The binder covered a mostly helical face of an oligopeptidase A N-terminal domain-containing protein from Leptospira. On this surface, tyrosines and aliphatic side chains lay among polar groups, with an acidic loop at one edge. The binder was an 87-residue helical minibinder that met the target mainly through its third and fourth helices.

Target sequence, possibly a single domain of the protein: MLPEFKTDDPEGTKNSILKKIKKIREELPILLGKKERTYDRVIRPLNDLVQEMQIEFTVLAHLNSVKNSEQIQALYTEVLPEITAFYSDLGQNEELNLVYQEILKNENDT

Starting binder: SDDDDEEEEEEEAEALIASLVRDYFRYGPAEAVEILKALRREKGFSYKKAAKAALKLQKSAESPRERQAASMLLLMLISLLFEERQQ

A model of the two together, with the target as the first chain:
Amino acid sequence: MLPEFKTDDPEGTKNSILKKIKKIREELPILLGKKERTYDRVIRPLNDLVQEMQIEFTVLAHLNSVKNSEQIQALYTEVLPEITAFYSDLGQNEELNLVYQEILKNENDT
Amino acid sequence: SDDDDEEEEEEEAEALIASLVRDYFRYGPAEAVEILKALRREKGFSYKKAAKAALKLQKSAESPRERQAASMLLLMLISLLFEERQQ
């Protein structure tokens, strides 16, 4: 007996990944709106959300590599550019880049 | 001079990060983290200098894929830098 419902629902896996991306996009301005924009208040929570999405993408990528399925290949091909766009948007987020600069400027270098 | 040594270290970090960005899609995020940790452990690799290099590369990226790799590495490096300091 297989308890795995996500391996039986690749469309659901795609939708879950896209929902996680949407959640991160919605949470990011909230994190950046905090009065103290430190590693613990901004970057750690951002990374935690990103890792939850990455784990789901790893499942889809694994299914794509082990199953000879046009459906799974199509879903993977559909999700991959959304992943790229998401990280590219993070890299172009000027407010986030200011947080990185502040954190790195204040870090002691020994 | 000490200025020349710092410029060489910064140039080394920039070259390494550029190489990791170029090859990122061959290994993925879990492997990238382990590569960065190994470089830190075995060669005294500076997460701070590497994060500065990744931030510069992210700003200069010419393609969404290049920017993706730089952005992912930057987030990893910042996390490694601050998690290491908390130990």

All structures and outcomes here were predicted by computation, and none was measured in an experiment. Each variant made replacements in the baseline, the best binder up to that point.

## Variant 1: M72L/M76Q/Q86R

On the binder's fourth helix, M72 rested against target Y87, M76 had no steady partner, and Q86 hydrogen-bonded to target R44. Predicted affinity was higher, and all three replacements entered the baseline. L72 kept the tyrosine contact and Q76 remained unengaged, while R86 formed a salt bridge with target D40 despite lying near the like-charged R44. The new charge pair may have helped, but its effect was not isolated.

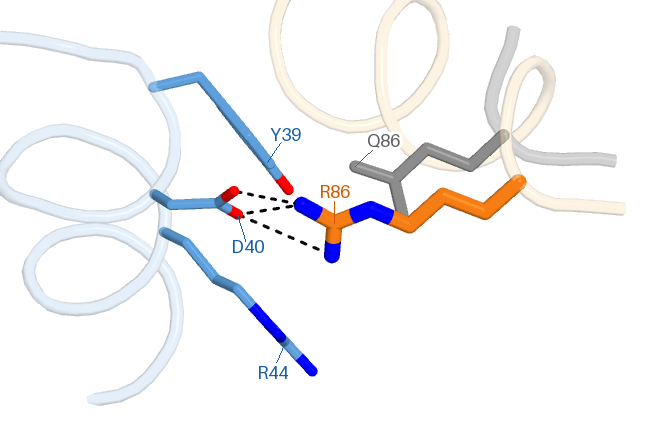
Q86R beside target Y39, D40 and R44, with the old side chain gray, the new one orange and target residues blue. Each close-up shows one of several predicted models, with close polar atoms joined by dashes; some don't hold up in repeat predictions, and the text doesn't count them.

## Variant 2: L72F/F82V

Binder L72 lay against target Y87, and F82, further along the same helix, against target Y39 and I103. The variant was predicted to bind more tightly and became the baseline. F72 stayed on target Y87, and V82 touched target Y39 and E107. Binder R40 and S46 also reached the target's loop at D109, with R40 bonding to the T110 backbone too. An aromatic partner may have suited Y87, or a compact side chain the space beside Y39.

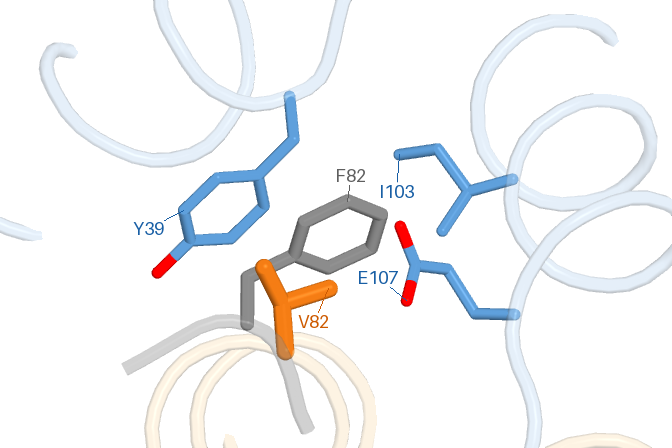
F82V with target Y39, I103 and E107.

## Variant 3: K59N/Q68D

K59, on the binder's third helix, had no stable contact, whereas Q68 on the fourth hydrogen-bonded to target T84 and leaned on T84 and Y87. This pair scored below the baseline. N59 only grazed the target, and D68 kept both neighbours but lost the hydrogen bond. Aspartate was perhaps too short for that bond, and its charge costly to shield from water.

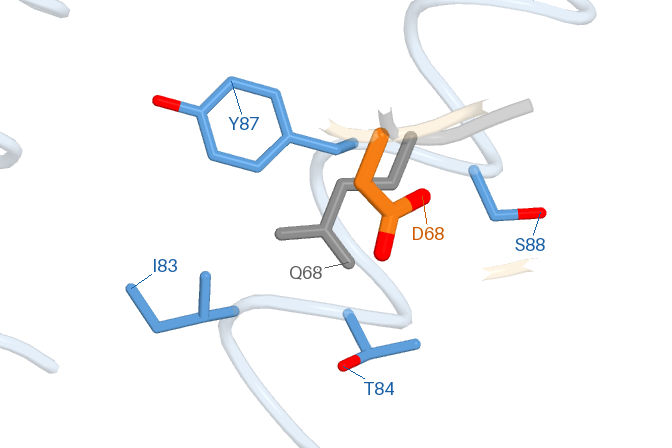
Q68D with target I83, T84, Y87 and S88.

## Variant 4: I78L/V82L/E83L

In the binder's fourth helix, I78 nestled among target Y39, Y100, I103 and L104. V82 touched target Y39 and E107, and E83 hydrogen-bonded to that same tyrosine. The three leucines were predicted to be harmful. L78 reached only target Y100 and L104, L82 kept the valine's partners, and L83 disengaged. Poorer packing at 78 and the missing bond at 83 were both plausible causes.

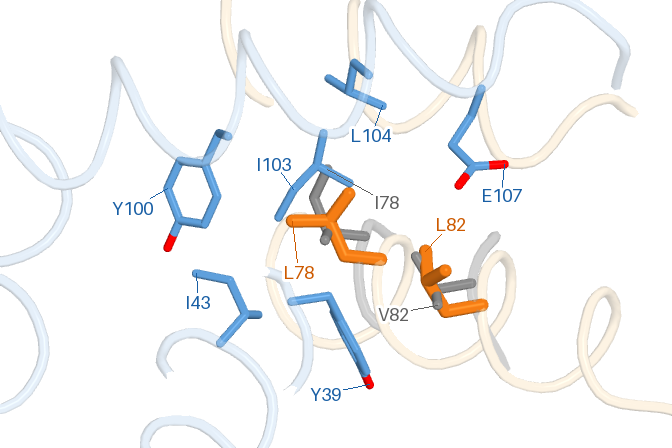
I78L and V82L among target Y39, I43, Y100, I103, L104 and E107.

## Variant 5: S71N/L81M

Binder S71 hydrogen-bonded to the target backbone at Y87 and G91, while L81 lay along target loop residues E107, N108 and D109. Replacing them lowered predicted affinity. N71 touched target Y87 and L90 without those bonds, and M81 left the loop for target L104. The small hydroxyl probably fitted the backbone better than an amide, although either replacement could have been responsible.

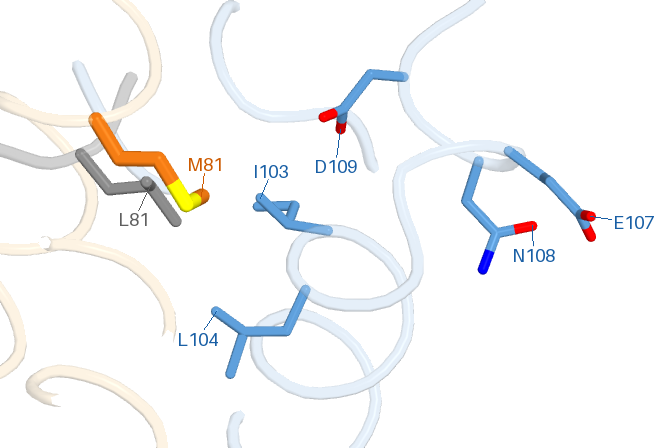
L81M with target I103, L104, E107, N108 and D109.

## Variant 6: Q58R/V82I

From the binder's third helix, Q58 hydrogen-bonded to target N97 and the G91 backbone; V82 sat against target Y39 and E107. The changes were predicted to be tolerated, with no gain, so the baseline stood. R58 kept the backbone bond and added a salt bridge to target E94, and I82 touched only target Y39. Binder R40 and S46 lost loop contacts, possibly offsetting the new bridge.

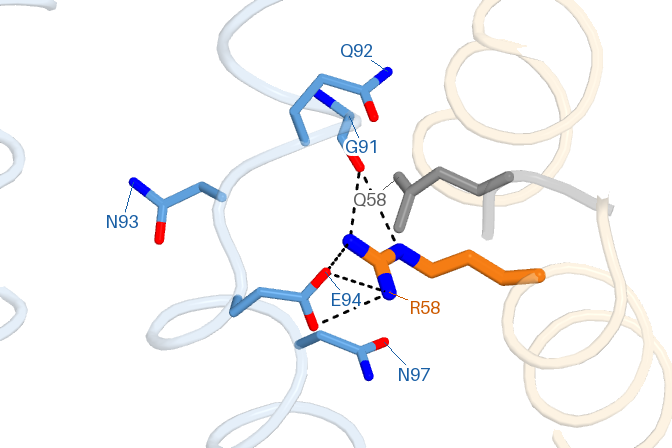
Q58R near target G91, Q92, N93, E94 and N97.

## Variant 7: G28S/Q58M/Q68D

G28 sat in a binder loop without a steady partner, while Q58 hydrogen-bonded to target G91 and N97, and Q68 to target T84. Predicted affinity was far lower. S28 brushed target T58, and M58 and D68 stayed in contact but made none of those bonds. The drop exceeded that of variant 3, which shared Q68D, suggesting an added cost from losing the amide at 58 or the flexible glycine.

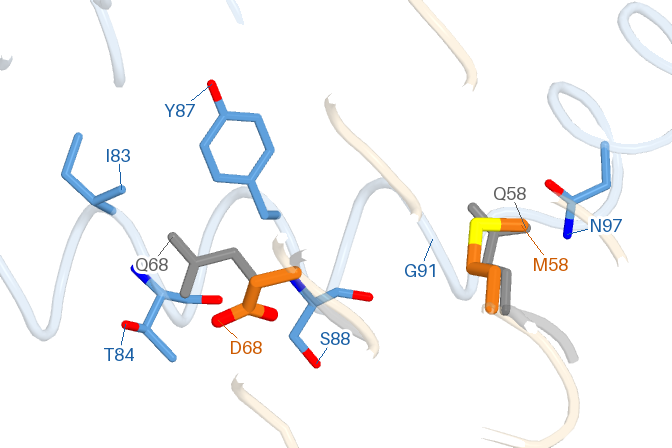
Q68D and Q58M with target I83, T84, Y87, S88, G91 and N97.

## Variant 8: A30L/R85K

A30, on the binder's second helix, made no lasting contact. R85, near the end of the fourth, paired with target E107 and touched T110. The variant scored about level with the baseline and was not kept. L30 reached target T58, and K85 preserved the salt bridge while bonding to the target's N108 backbone. Either positive side chain seemed adequate beside the acidic loop.

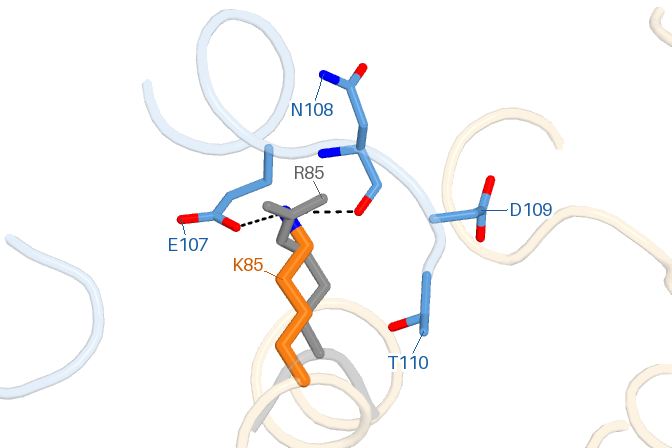
R85K beside target E107, N108, D109 and T110.

## Variant 9: F72M/S79Y

Binder F72 pressed on target Y87, and S79, two turns along the helix, hydrogen-bonded to target Y39. This design was predicted to bind more weakly. M72 still met target Y87, but Y79 gave up the bond and lay against target N47. Losing a ring at 72 or adding bulk at 79 could each have contributed.

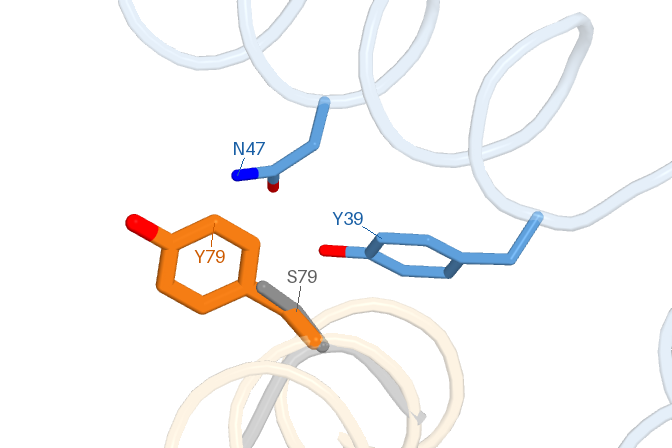
S79Y with target Y39 and N47.

## Variant 10: K52E/V82I

K52 on the binder's third helix skimmed target L104, and V82 contacted target Y39 and E107. The pair was predicted to be harmless but no improvement, leaving the baseline unchanged. E52 settled against target L104, and I82 added target I103. Together with variant 6, this suggested that isoleucine, branched near the backbone like valine, could substitute at 82.

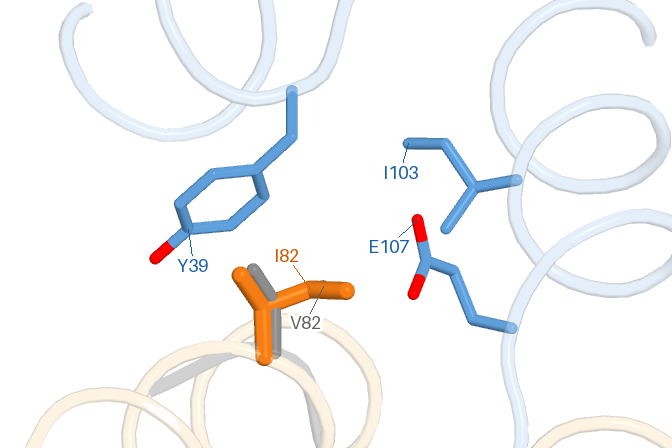
V82I against target Y39, I103 and E107.

## Variant 11: Q58R/P64S/R86K

Binder Q58 bonded to target G91 and N97, P64 lightly touched target T84 and S88, and R86 lay on target Y39 while pairing with D40. The combination was predicted to be damaging. R58 kept both hydrogen bonds and bridged to target E94, S64 stayed peripheral, and K86 retained its salt bridge but left the tyrosine. Since Q58R had been tolerated in variant 6, the likelier costs were the loss of proline's rigidity or of arginine's packing at 86.

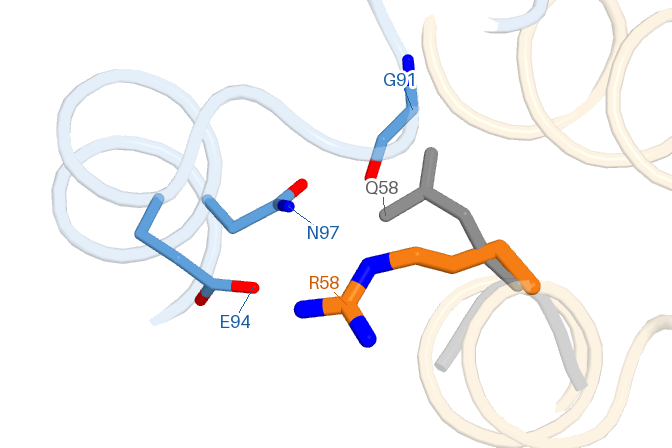
Q58R with target G91, E94 and N97.

## Variant 12: E9N/R85K

E9, on the binder's first helix, had no steady target contact; R85 paired with target E107 and touched T110. Predicted affinity was essentially unchanged, and neither replacement was adopted. N9 remained unengaged, and K85 again held the salt bridge and bonded to target N108. This supported the idea that lysine could do arginine's job here.

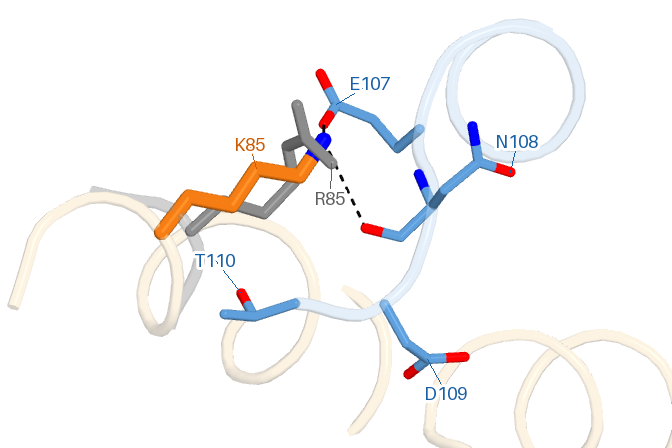
R85K along target E107, N108, D109 and T110.

## Variant 13: P64T/Q76T/L81H

Along the binder's fourth helix, P64 grazed target T84 and S88, Q76 in this baseline hydrogen-bonded to target N47 and Q51, and L81 covered target E107 through D109. The variant scored far below the baseline. T64 rested on target T84, but T76 lost both bonds and H81 only brushed target L104. Threonine probably lacked glutamine's reach. As in variant 5, removing L81 coincided with lost loop contacts, though neither variant isolated it.

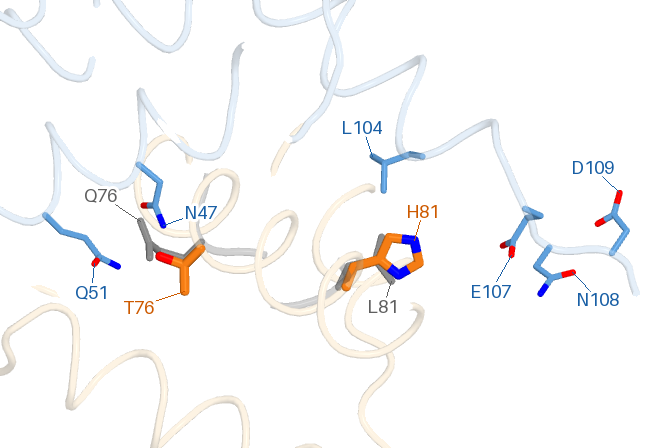
L81H and Q76T with target N47, Q51, L104, E107, N108 and D109.

## Variant 14: E12L/K48L

Binder E12, on the first helix, had no regular partner. K48, on the third, made hydrogen bonds to target L104, E107, N108 and D109. The two leucines were predicted to be tolerated, without displacing the baseline. L48 lay against target E107 and N108, while binder K52 bonded to target N108 and binder R85 to the target's E107 backbone. These new bonds may have compensated for those lost from binder K48, R40 and S46.

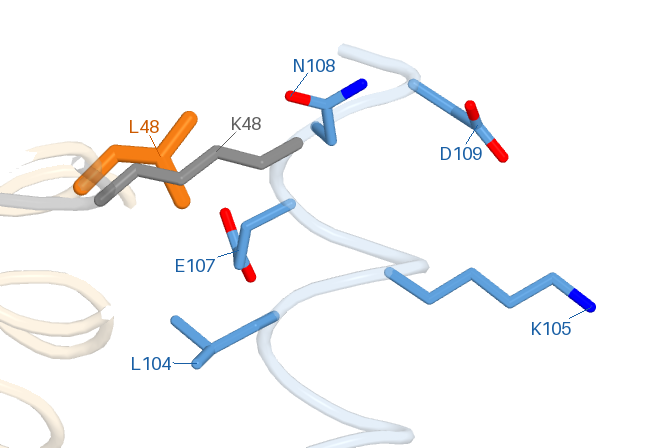
K48L near target L104, K105, E107, N108 and D109.

## Variant 15: R67S/V82H

R67, early in the binder's fourth helix, hydrogen-bonded to target S88 and stretched across G91 and Q92; V82 met target Y39 and E107. Weaker binding was predicted. S67 scarcely reached target Y87 and S88, and H82 contacted target Y39 and I103, as the original phenylalanine had. Serine was probably too short to replace arginine, and a ring at 82 may also have been unfavorable.

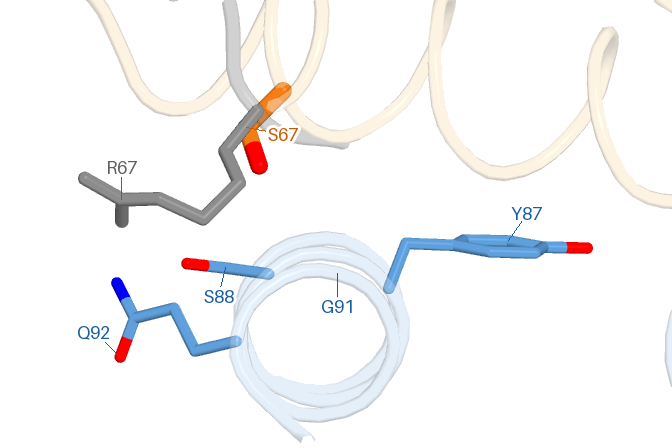
R67S with target Y87, S88, G91 and Q92.

## Variant 16: L55F/I78L

L55, on the binder's third helix, leaned on target N97 and Q101, and I78 sat among target Y39, Y100, I103 and L104. The result was predicted to bind much more weakly. F55 had no steady contact, and L78 retained only target Y100. Leucine had also lost contacts at 78 in variant 4, suggesting that this patch favored isoleucine's shape, although the bulkier F55 may have shared the blame.

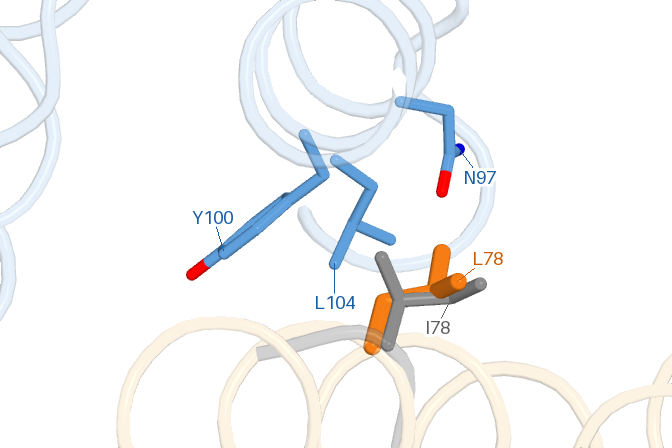
I78L with target N97, Y100 and L104, the old binder laid onto the new pose.

## What the predictions favored

The best design was variant 2, which carried M72F/M76Q/F82V/Q86R relative to the start and scored far above it.

Final binder: SDDDDEEEEEEEAEALIASLVRDYFRYGPAEAVEILKALRREKGFSYKKAAKAALKLQKSAESPRERQAASFLLLQLISLLVEERRQ

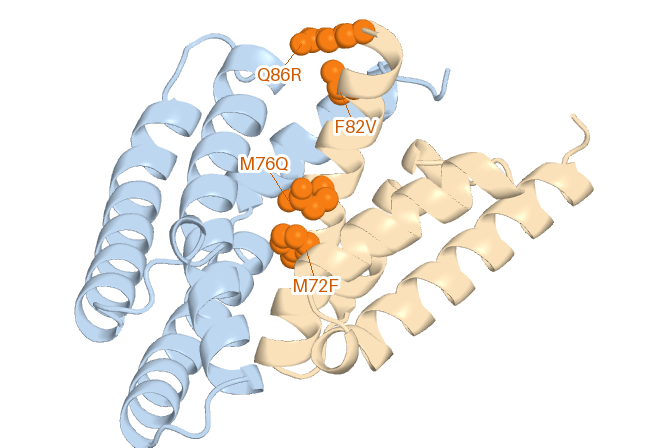
The final complex, with the target pale blue, the binder pale orange and side chains that differ from the start as orange spheres.

Because replacements always came in groups, preferences at single positions remained inferences. The binder's fourth helix carried most of the interface, and there the predictions favored closely fitted hydrophobic side chains: isoleucine at 78 among target Y39, Y100, I103 and L104, leucine at 81 along the acidic loop, phenylalanine at 72 on target Y87, and valine or isoleucine at 82. Leucine at 55 added packing from the third helix.

Around these, the predictions favored polar side chains of the right reach: glutamine at 68 and 76, glutamine or arginine at 58, arginine at 67, serine at 71 and 79, and glutamate at 83. Arginine or lysine at 85 matched target E107, and arginine at 86 matched target D40. Binder positions 9, 12, 30, 48 and 52 accepted the replacements tried. The changes to avoid were leucine at 78, rings at 55, 79, 81 or 82, and replacements that stripped hydrogen bonds from the target's helices.